# Side-chain edits in a minibinder against a Microbacteriaceae polyketide cyclase

The target was a polyketide cyclase from Microbacteriaceae.

Target sequence: MSTTSSSTASAHGVARSGLEATWDVSTPLTPVGFYPRSGLLPAVVEVRDQTGAWDAPGQTRQLMLSDGGSVVEHTVLVDRPGRFVYELSDFQKLFGVLVSSARAEWEYSEVPGGTRIDWTYTFFARPRAGLVLRGIVSLLWGPYMRRVLPGIIAEVERQDPAHRR

Starting binder sequence: SEEEREELEEKAEILKEDIEELEEILADYEEELEAKGGDSDKIKDNIKNVKFFLSQYRKMLAKVEAKLQ

Structure prediction before any mutation:
Amino acid sequence: MSTTSSSTASAHGVARSGLEATWDVSTPLTPVGFYPRSGLLPAVVEVRDQTGAWDAPGQTRQLMLSDGGSVVEHTVLVDRPGRFVYELSDFQKLFGVLVSSARAEWEYSEVPGGTRIDWTYTFFARPRAGLVLRGIVSLLWGPYMRRVLPGIIAEVERQDPAHRR
Amino acid sequence: SEEEREELEEKAEILKEDIEELEEILADYEEELEAKGGDSDKIKDNIKNVKFFLSQYRKMLAKVEAKLQ
């Protein structure tokens, strides 16, 4: 039986906005401007060829990165307002050597004071890249997610008329 | 602090293991390129990317080890 190594990182936070408002702002939000360059991790600088409003399964797009590489995203599950799952493929540059694919999930739940977001990323390693992938995910990607998510939450709250005061 | 030192030691071990794996991956690509007589732009690009990551990981390890001394 073939065994594929995988590595997972997560982040969580609470937006002071309702469940549907949080979903509706965060799921279609452009990654441009919210995924900056961080050390070895390139910024997302452009979205190309998006098929649809990012609101249904089976939509695709290409993310262009500041290192000259790219990655393809596609939506898998769009269960508004609770679960949003997408997958990543065709990584280029360094990630292209190490990663065969990735899967990410946003889970939304009501909590006192707003909406909790749980964001999980699982990367699947190419053969013989499992240890390096584990290091990247634990040392680089996990901390990166925890810096990115607050910025997305801030934008959710900024767009909410109830918080414009 | 003792917790900060333990975290740095764990990071150093991860970096060392990753460097070893990257060196093995690099050697495999270099062997594959030689077997093709140097005639593969894809393998050359893979080698370039692995070498870049090795350079960065070695720099990170050096910084971590300096903090442990």
């Amino acid at each position: 039986m073939s065994t594929t190594s995988s590595s997972t990182a997560s982040a969580h936070g609470v937006a002071r906005s309702g469940l549907e408002a949080t979903w509706d702002v965060s799921t279609p939000l452009t990654p441009v401007g919210f995924y900056p360059r961080s050390g070895l991790l390139p910024a997302v600088v452009e979205v190309r060829d998006q098929t649809g409003a990012w609101d249904a399964p089976g939509q695709t797009r290409q993310l262009m990165l500041s290192d000259g590489g790219s990655v393809v995203e596609h939506t898998v599950l769009v269960d508004r307002p609770g679960r949003f799952v997408y997958e990543l493929s065709d990584f280029q540059k360094l990630f292209g050597v190490l990663v065969s694919s990735a899967r990410a999930e946003w889970e939304y739940s009501e909590v006192p004071g707003g909406t909790r977001i749980d964001w999980t990323y699982t990367f699947f390693a190419r053969p013989r890249a499992g240890l390096v992938l584990r290091g990247i995910v634990s040392l680089l990607w996990g901390p990166y997610m925890r810096r990115v998510l607050p910025g997305i939450i801030a934008e959710v709250e900024r767009q909410d008329p109830a918080h414009r005061r | 602090s003792e917790e900060e030192r333990e975290e740095l030691e764990e990071k150093a071990e991860i970096l060392k293991e990753d460097i070893e794996e990257l060196e093995e991956i690099l050697a495999d690509y270099e062997e594959e390129l030689e077997a093709k007589g140097g005639d593969s732009d894809k393998i050359k690009d893979n080698i370039k990317n692995v070498k870049f990551f090795l350079s960065q990981y070695r720099k990170m390890l050096a910084k971590v080890e300096a903090k442990l001394q």

All structures and outcomes described here came from computational prediction rather than measurement, and real binding may differ.

## The middle of helix 1 and the face of helix 2

Round 1 combined E21L and I25D in the binder's first helix. E21 had rested against the target's A129, L131 and V132 and hydrogen-bonded to the backbone of the latter two, while I25 had touched A129. The variant scored far below the starting design, which remained the current lead. No reliable binding arrangement emerged. Leucine cannot make side-chain hydrogen bonds, and aspartate put a charge where a nonpolar contact had been, so either edit could have been responsible.

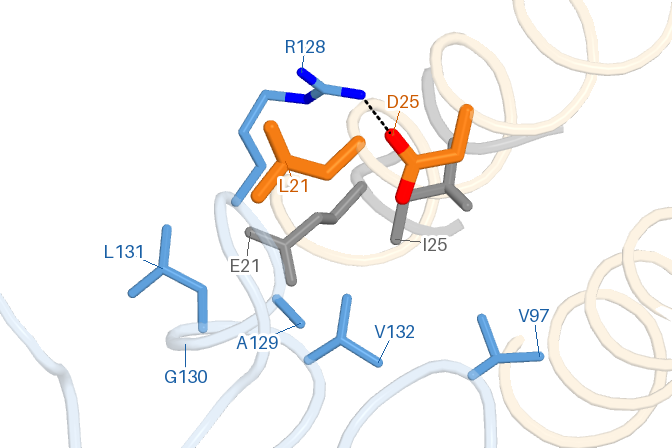
E21L and I25D near the target's A129, L131 and V132, with old side chains in gray, new ones in orange and target residues in blue. Here and below, any dashes link polar atoms that lie close in one sampled model; a bond that most other predictions lack is treated as absent in the text.

Round 2 paired E21R, at the same backbone-binding glutamate, with F53W in helix 2, where phenylalanine had lain against the target's L40, L94, V132 and I136. Predicted affinity fell, and both edits were dropped. W53 reached additional nonpolar target residues, F95, L98 and L140, and hydrogen-bonded to the backbone of L94. R21 exchanged the glutamate's hydrogen bonds for one to the backbone of the target's R128, bringing two positive charges together. That exchange seemed the likelier cost, although the edits were not separated.

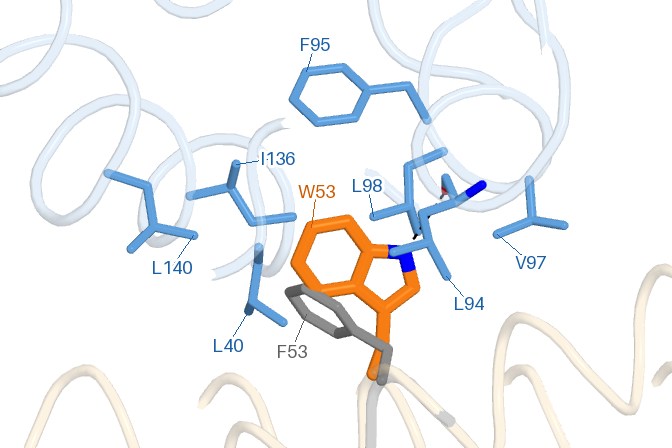
F53W among the target's L40, L94, F95, L98, I136 and L140.

In round 3, helix 2 received N49D and F52Y. N49 had touched the target's K93, and F52 had only grazed the target's L40. This variant was predicted to bind better and became the current lead, carrying both edits forward. D49 added a salt bridge to K93, and Y52 settled more fully against L40. Charge pairing and closer packing were both plausible contributors.

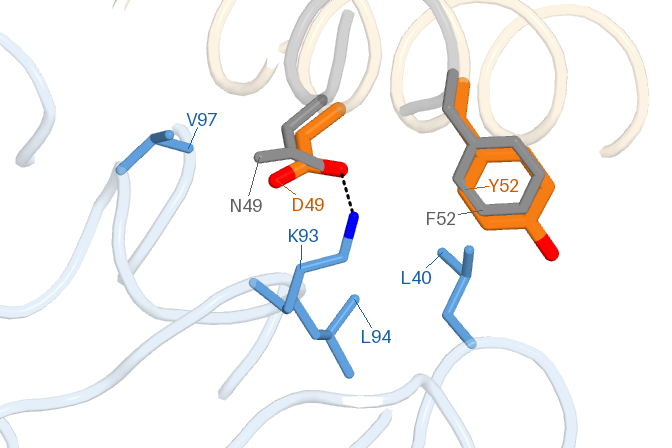
N49D and F52Y beside the target's L40, K93, L94 and V97.

Round 4 returned to helix 1 with L22Y and I25L, replacing residues that had contacted the target's V132 and A129, respectively. The pair scored far below the current lead, and the complex could not be placed with confidence. Both new side chains were still largely hydrophobic, which suggested that size or shape mattered at one or both positions.

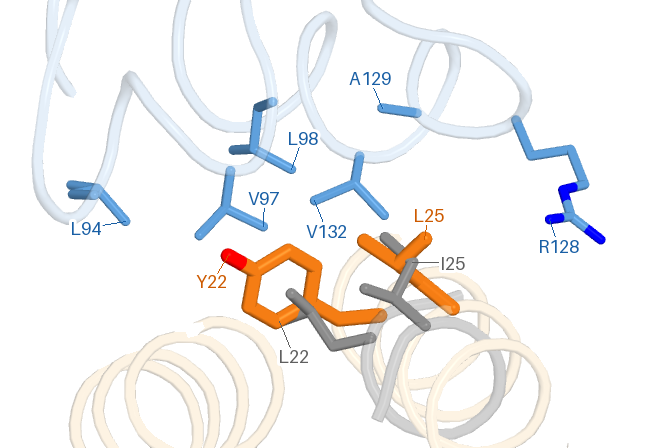
L22Y and I25L near the target's V97, L98, A129 and V132.

## The rim of the interface and its nonpolar center

Round 5 tested K11V and D49E. The binder's K11 had lain against the target's L139, and D49 had formed the salt bridge with K93. Predicted affinity was essentially unchanged, and the current lead was kept. V11 still touched L139, while E49 touched K93 without the salt bridge. The binder's E21 also lost a hydrogen bond to the backbone of the target's G130, present in the current lead. Unless the edits offset each other, neither the lysine at position 11 nor that salt bridge was essential.

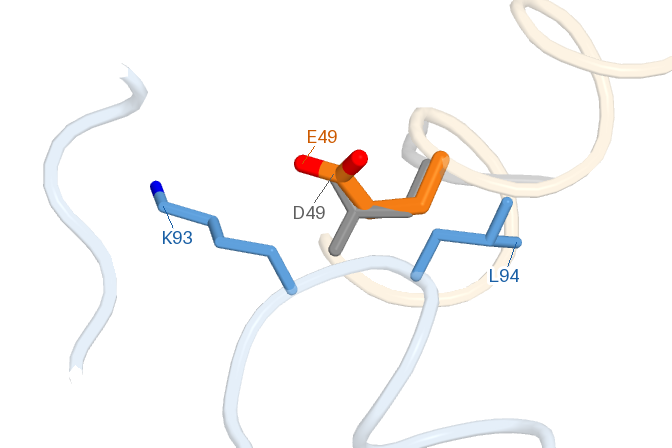
D49E next to the target's K93 and L94.

F53L was the only edit in round 6. In the current lead, F53 sat against the target's L40, L94 and L98. The variant was predicted to bind worse and was set aside. L53 kept L94 and L98 but no longer reached L40, suggesting that this broad nonpolar patch was better covered by an aromatic ring than by a smaller aliphatic group.

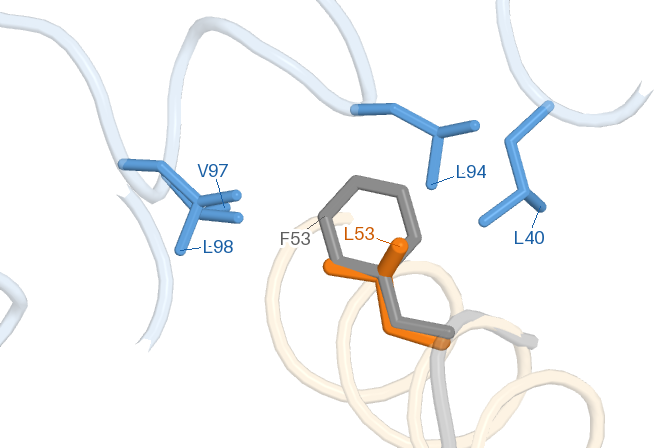
F53L facing the target's L40, L94, V97 and L98.

Round 7 introduced I25M at the binder's contact with the target's A129. Predicted affinity fell sharply. M25 merely brushed the target's V97, L98, R128 and V132, and the binder's E21 lost its packing against R128 and A129 along with its hydrogen bond to G130. New contacts from the binder's F53 and Y57, to the target's F95 and I136 respectively, did not compensate. The compact, β-branched isoleucine probably helped to seat this part of helix 1, a reading consistent with the earlier aspartate and leucine variants.

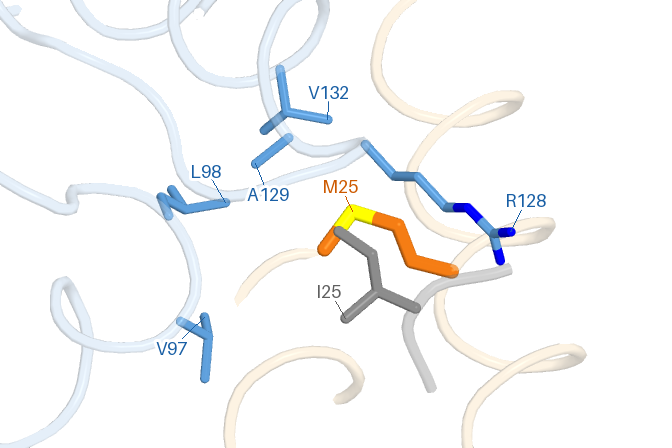
I25M among the target's V97, L98, R128, A129 and V132.

## Along the target's R128 to L139 segment

Round 8 examined E21Y. In the current lead, the glutamate touched the target's R128, A129, L131 and V132 and hydrogen-bonded to the backbone of G130, L131 and V132. The variant scored far below the current lead and had no dependable modelled position on the target. G130 to V132 begin a target helix, where backbone NH groups typically lack partners. A carboxylate can cap such a helix end, accepting several hydrogen bonds and complementing its partial positive charge, which tyrosine was unlikely to reproduce.

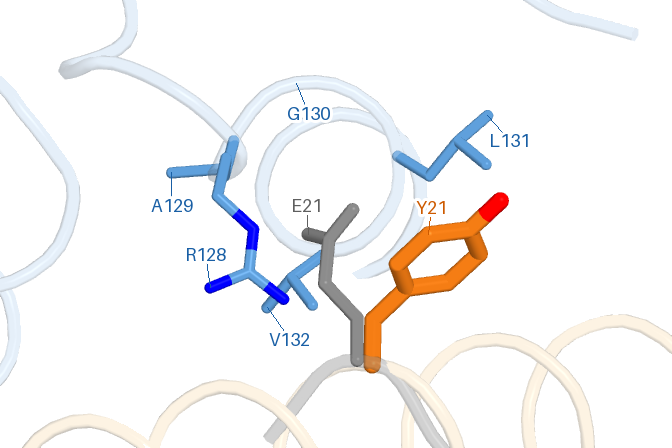
E21Y beside the target's R128, A129, G130, L131 and V132.

In round 9, I14F replaced a helix 1 residue that had rested on the target's L139. Predicted affinity dropped steeply, and no trustworthy complex was obtained. The rigid ring may have been too large for the space between the helices, although there were no new contacts from which to confirm this.

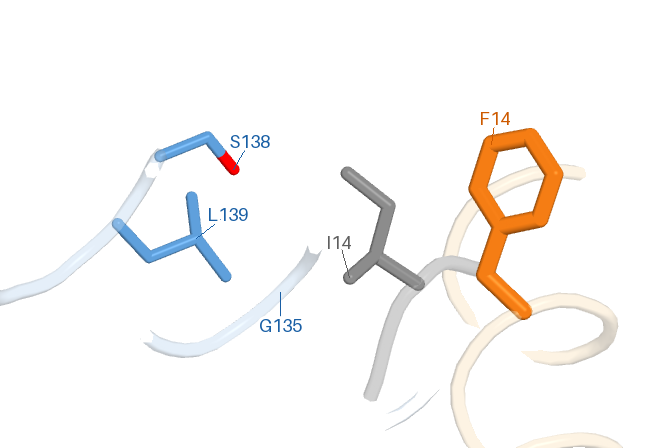
I14F near the target's G135, S138 and L139.

Round 10 combined K11E, at the lysine touching the target's L139, with F53W, at the ring touching the target's L40, L94 and L98. The variant scored about level with the current lead and was not adopted. E11 retained the L139 contact despite its reversed charge. W53 added the target's F95 and I136 and a hydrogen bond to the L94 backbone. Elsewhere, the binder's D49 gained the target's V97 but lost its salt bridge, and the binder's Y57 left the target's L40. Tryptophan thus appeared to be tolerated without a net benefit, which pointed further toward E21R as the liability in round 2.

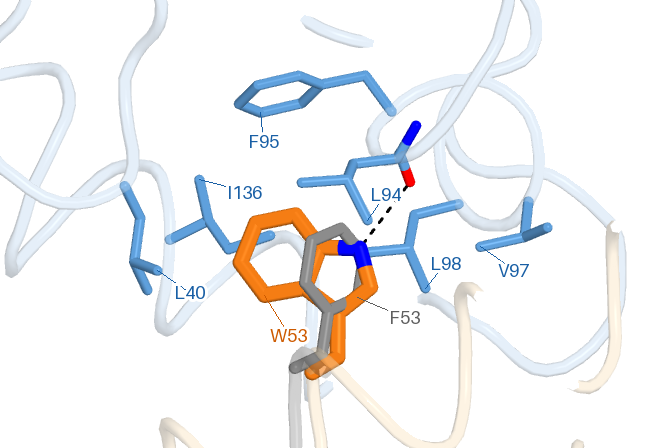
F53W against the target's L40, L94, F95, L98 and I136.

The edit in round 11 was L22K, at the leucine lying against the target's V132. This variant was predicted to bind far worse, and its placement was uncertain. Lysine would have brought a long, charged side chain into nonpolar surroundings that seemed suited to a compact hydrophobic one.

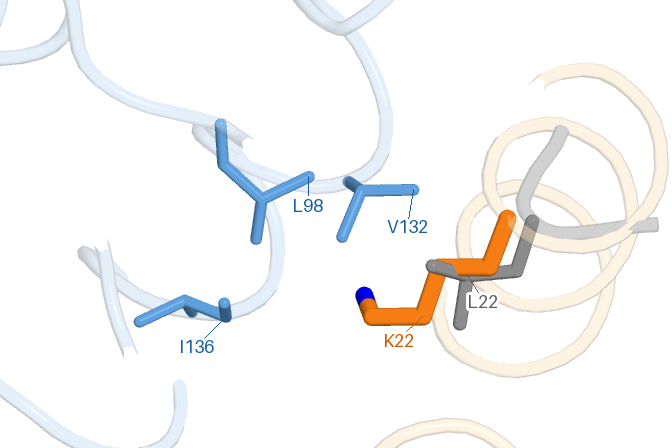
L22K near the target's L98, V132 and I136, with the variant superimposed on the earlier design's pose.

Round 12 applied E21F to the glutamate bonded to the target's G130 to V132 backbone. The result scored far below the current lead, with no credible bound structure. As with leucine and tyrosine, added hydrophobic surface apparently could not substitute for the carboxylate.

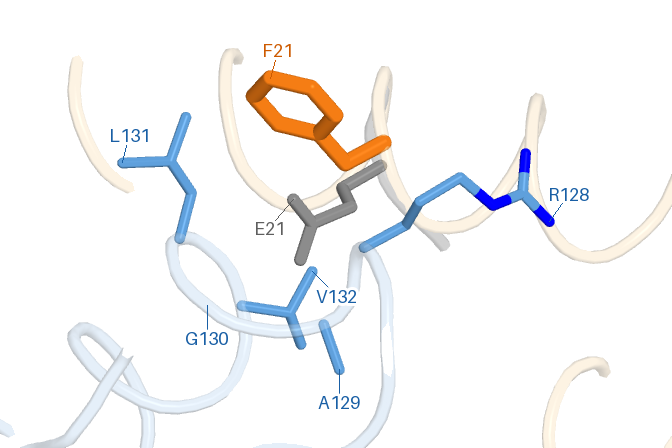
E21F alongside the target's R128, A129, G130, L131 and V132.

Round 13 joined E21R to D28A, replacing both that glutamate and a binder aspartate that had formed a salt bridge with the target's R128. Predicted affinity fell by a wide margin. R21 touched the target's L131 and V132 without hydrogen-bonding to them, and A28 scarcely reached R128. The binder's I25 also lost the target's A129, and D49 lost its salt bridge. Removing two acids and adding a base near R128 probably spoiled the charge complementarity, but the share due to D28A remained unknown.

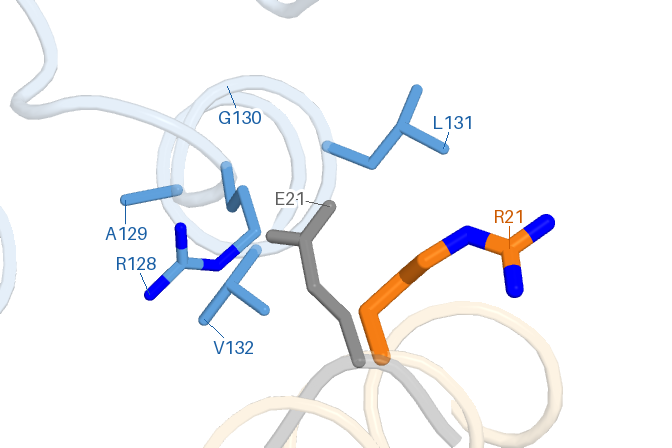
E21R near the target's R128, A129, L131 and V132.

In round 14, K11V and L22Y altered the binder's contacts with the target's L139 and V132, respectively. The variant was predicted to bind much worse than the current lead and could not be positioned reliably. Because K11V had been tolerated in round 5, and L22Y had also been present in round 4, the bulky tyrosine was the more probable cause.

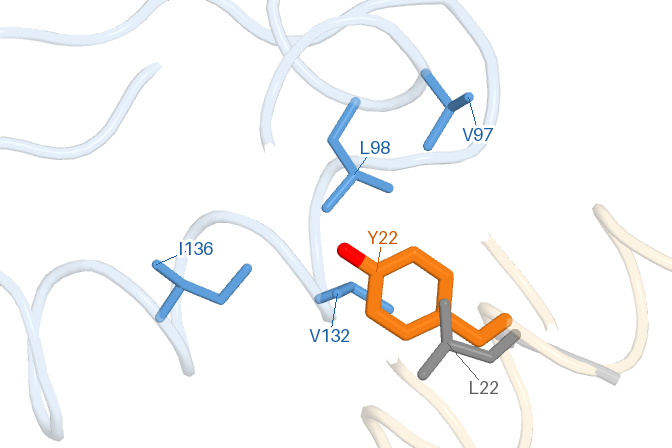
L22Y near the target's V97, L98, V132 and I136, with the variant overlaid on the earlier design's pose.

## The flanks of the two binder helices

Round 15 made the single edit Y57H in helix 2, where tyrosine had lain against the target's L40. Predicted affinity rose markedly, and the variant became the current lead. H57 contacted the target's I136 instead, while the binder's D49 gained the target's V97 and F53 gained F95. The binder gave up E21's packing against V132, Y29's contact with V97 and D49's salt bridge with K93. The smaller ring may have let helix 2 sit more snugly on the nonpolar patch. The contacts did not fully explain the gain, however, since similar ones to F95 and I136 had appeared in round 7.

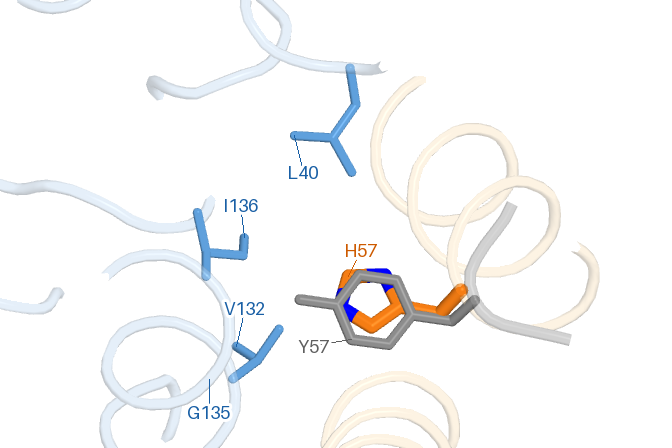
Y57H beside the target's L40, V132, G135 and I136.

Round 16 tested L15H and E24G in helix 1. L15 had touched the target's L139, and E24 had formed a salt bridge with the target's R128. The pair scored below the current lead and was not kept. H15 still met L139, and the binder's I14 gained the target's G135, but G24 made no consistent contact. The lost salt bridge, glycine's low helix propensity and the more polar residue against L139 could each have contributed.

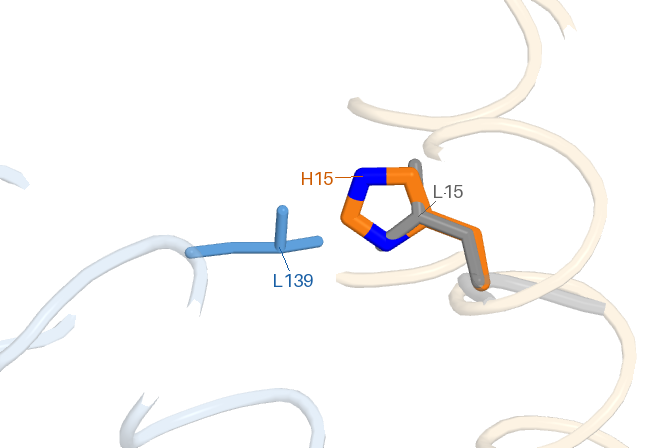
L15H next to the target's L139.

Round 17 combined D18M and E21Q. The binder's D18 had rested against the target's V132, and E21 had hydrogen-bonded to the G130 to V132 backbone. Predicted affinity fell substantially, leaving the current lead in place. M18 extended to the target's G135 and I136, while Q21 kept the bonds to L131 and V132 but exchanged G130 for R128. In helix 2, D49 regained its salt bridge but lost a hydrogen bond to the target's L94 backbone, and both D49 and V50 left the target's V97. A neutral amide may have capped the target helix less well than a carboxylate, or methionine may have displaced the binder.

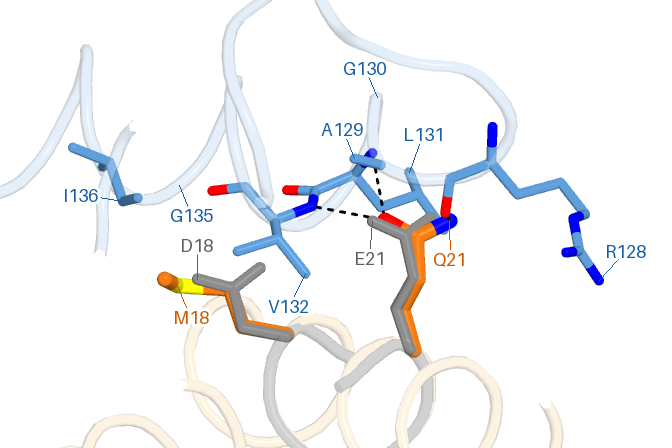
E21Q and D18M along the target's R128 to V132, G135 and I136.

## What the target wants from a binder

The best design was that of round 15, carrying N49D, F52Y and Y57H. It scored far above the starting design and had a confidently predicted interface.

Final binder sequence: SEEEREELEEKAEILKEDIEELEEILADYEEELEAKGGDSDKIKDNIKDVKYFLSQHRKMLAKVEAKLQ

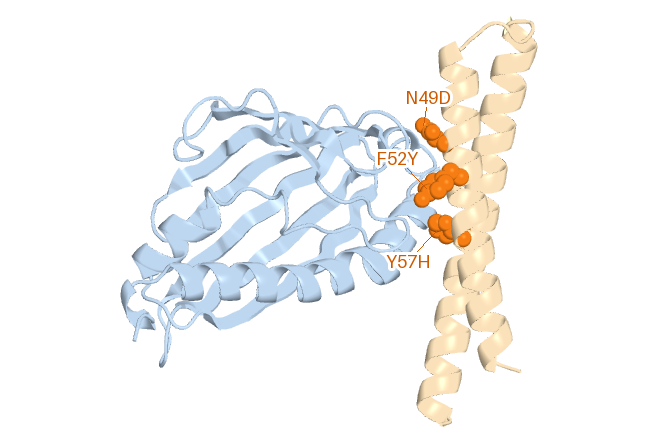
The whole final complex, with the target in pale blue, the binder in pale orange and side chains that differ from the start as orange spheres.

On helix 1, the predictions favored glutamate at position 21, facing the exposed backbone of the target's G130 to V132, supported by leucine at 22 against V132 and isoleucine at 25 against A129. They also favored isoleucine over phenylalanine at 14, against the target's L139, whereas position 11 appeared permissive. The final design kept acids at 24 and 28 opposite the target's R128 and at 17 opposite R134, although none was tested alone.

On helix 2, the predictions favored an aromatic residue at 53, covering the target's L40, L94, F95, V97 and L98, and histidine rather than tyrosine at 57, near I136. D49 and Y52 were favored as a pair. Both ended against the target's L94, so the salt bridge to K93 appeared dispensable.

The predictions argued against replacing the carboxylate at 21, placing bulky rings at 14 or 22, putting a positive charge at 22, reshaping the isoleucine at 25, even conservatively, and shrinking the side chain at 53.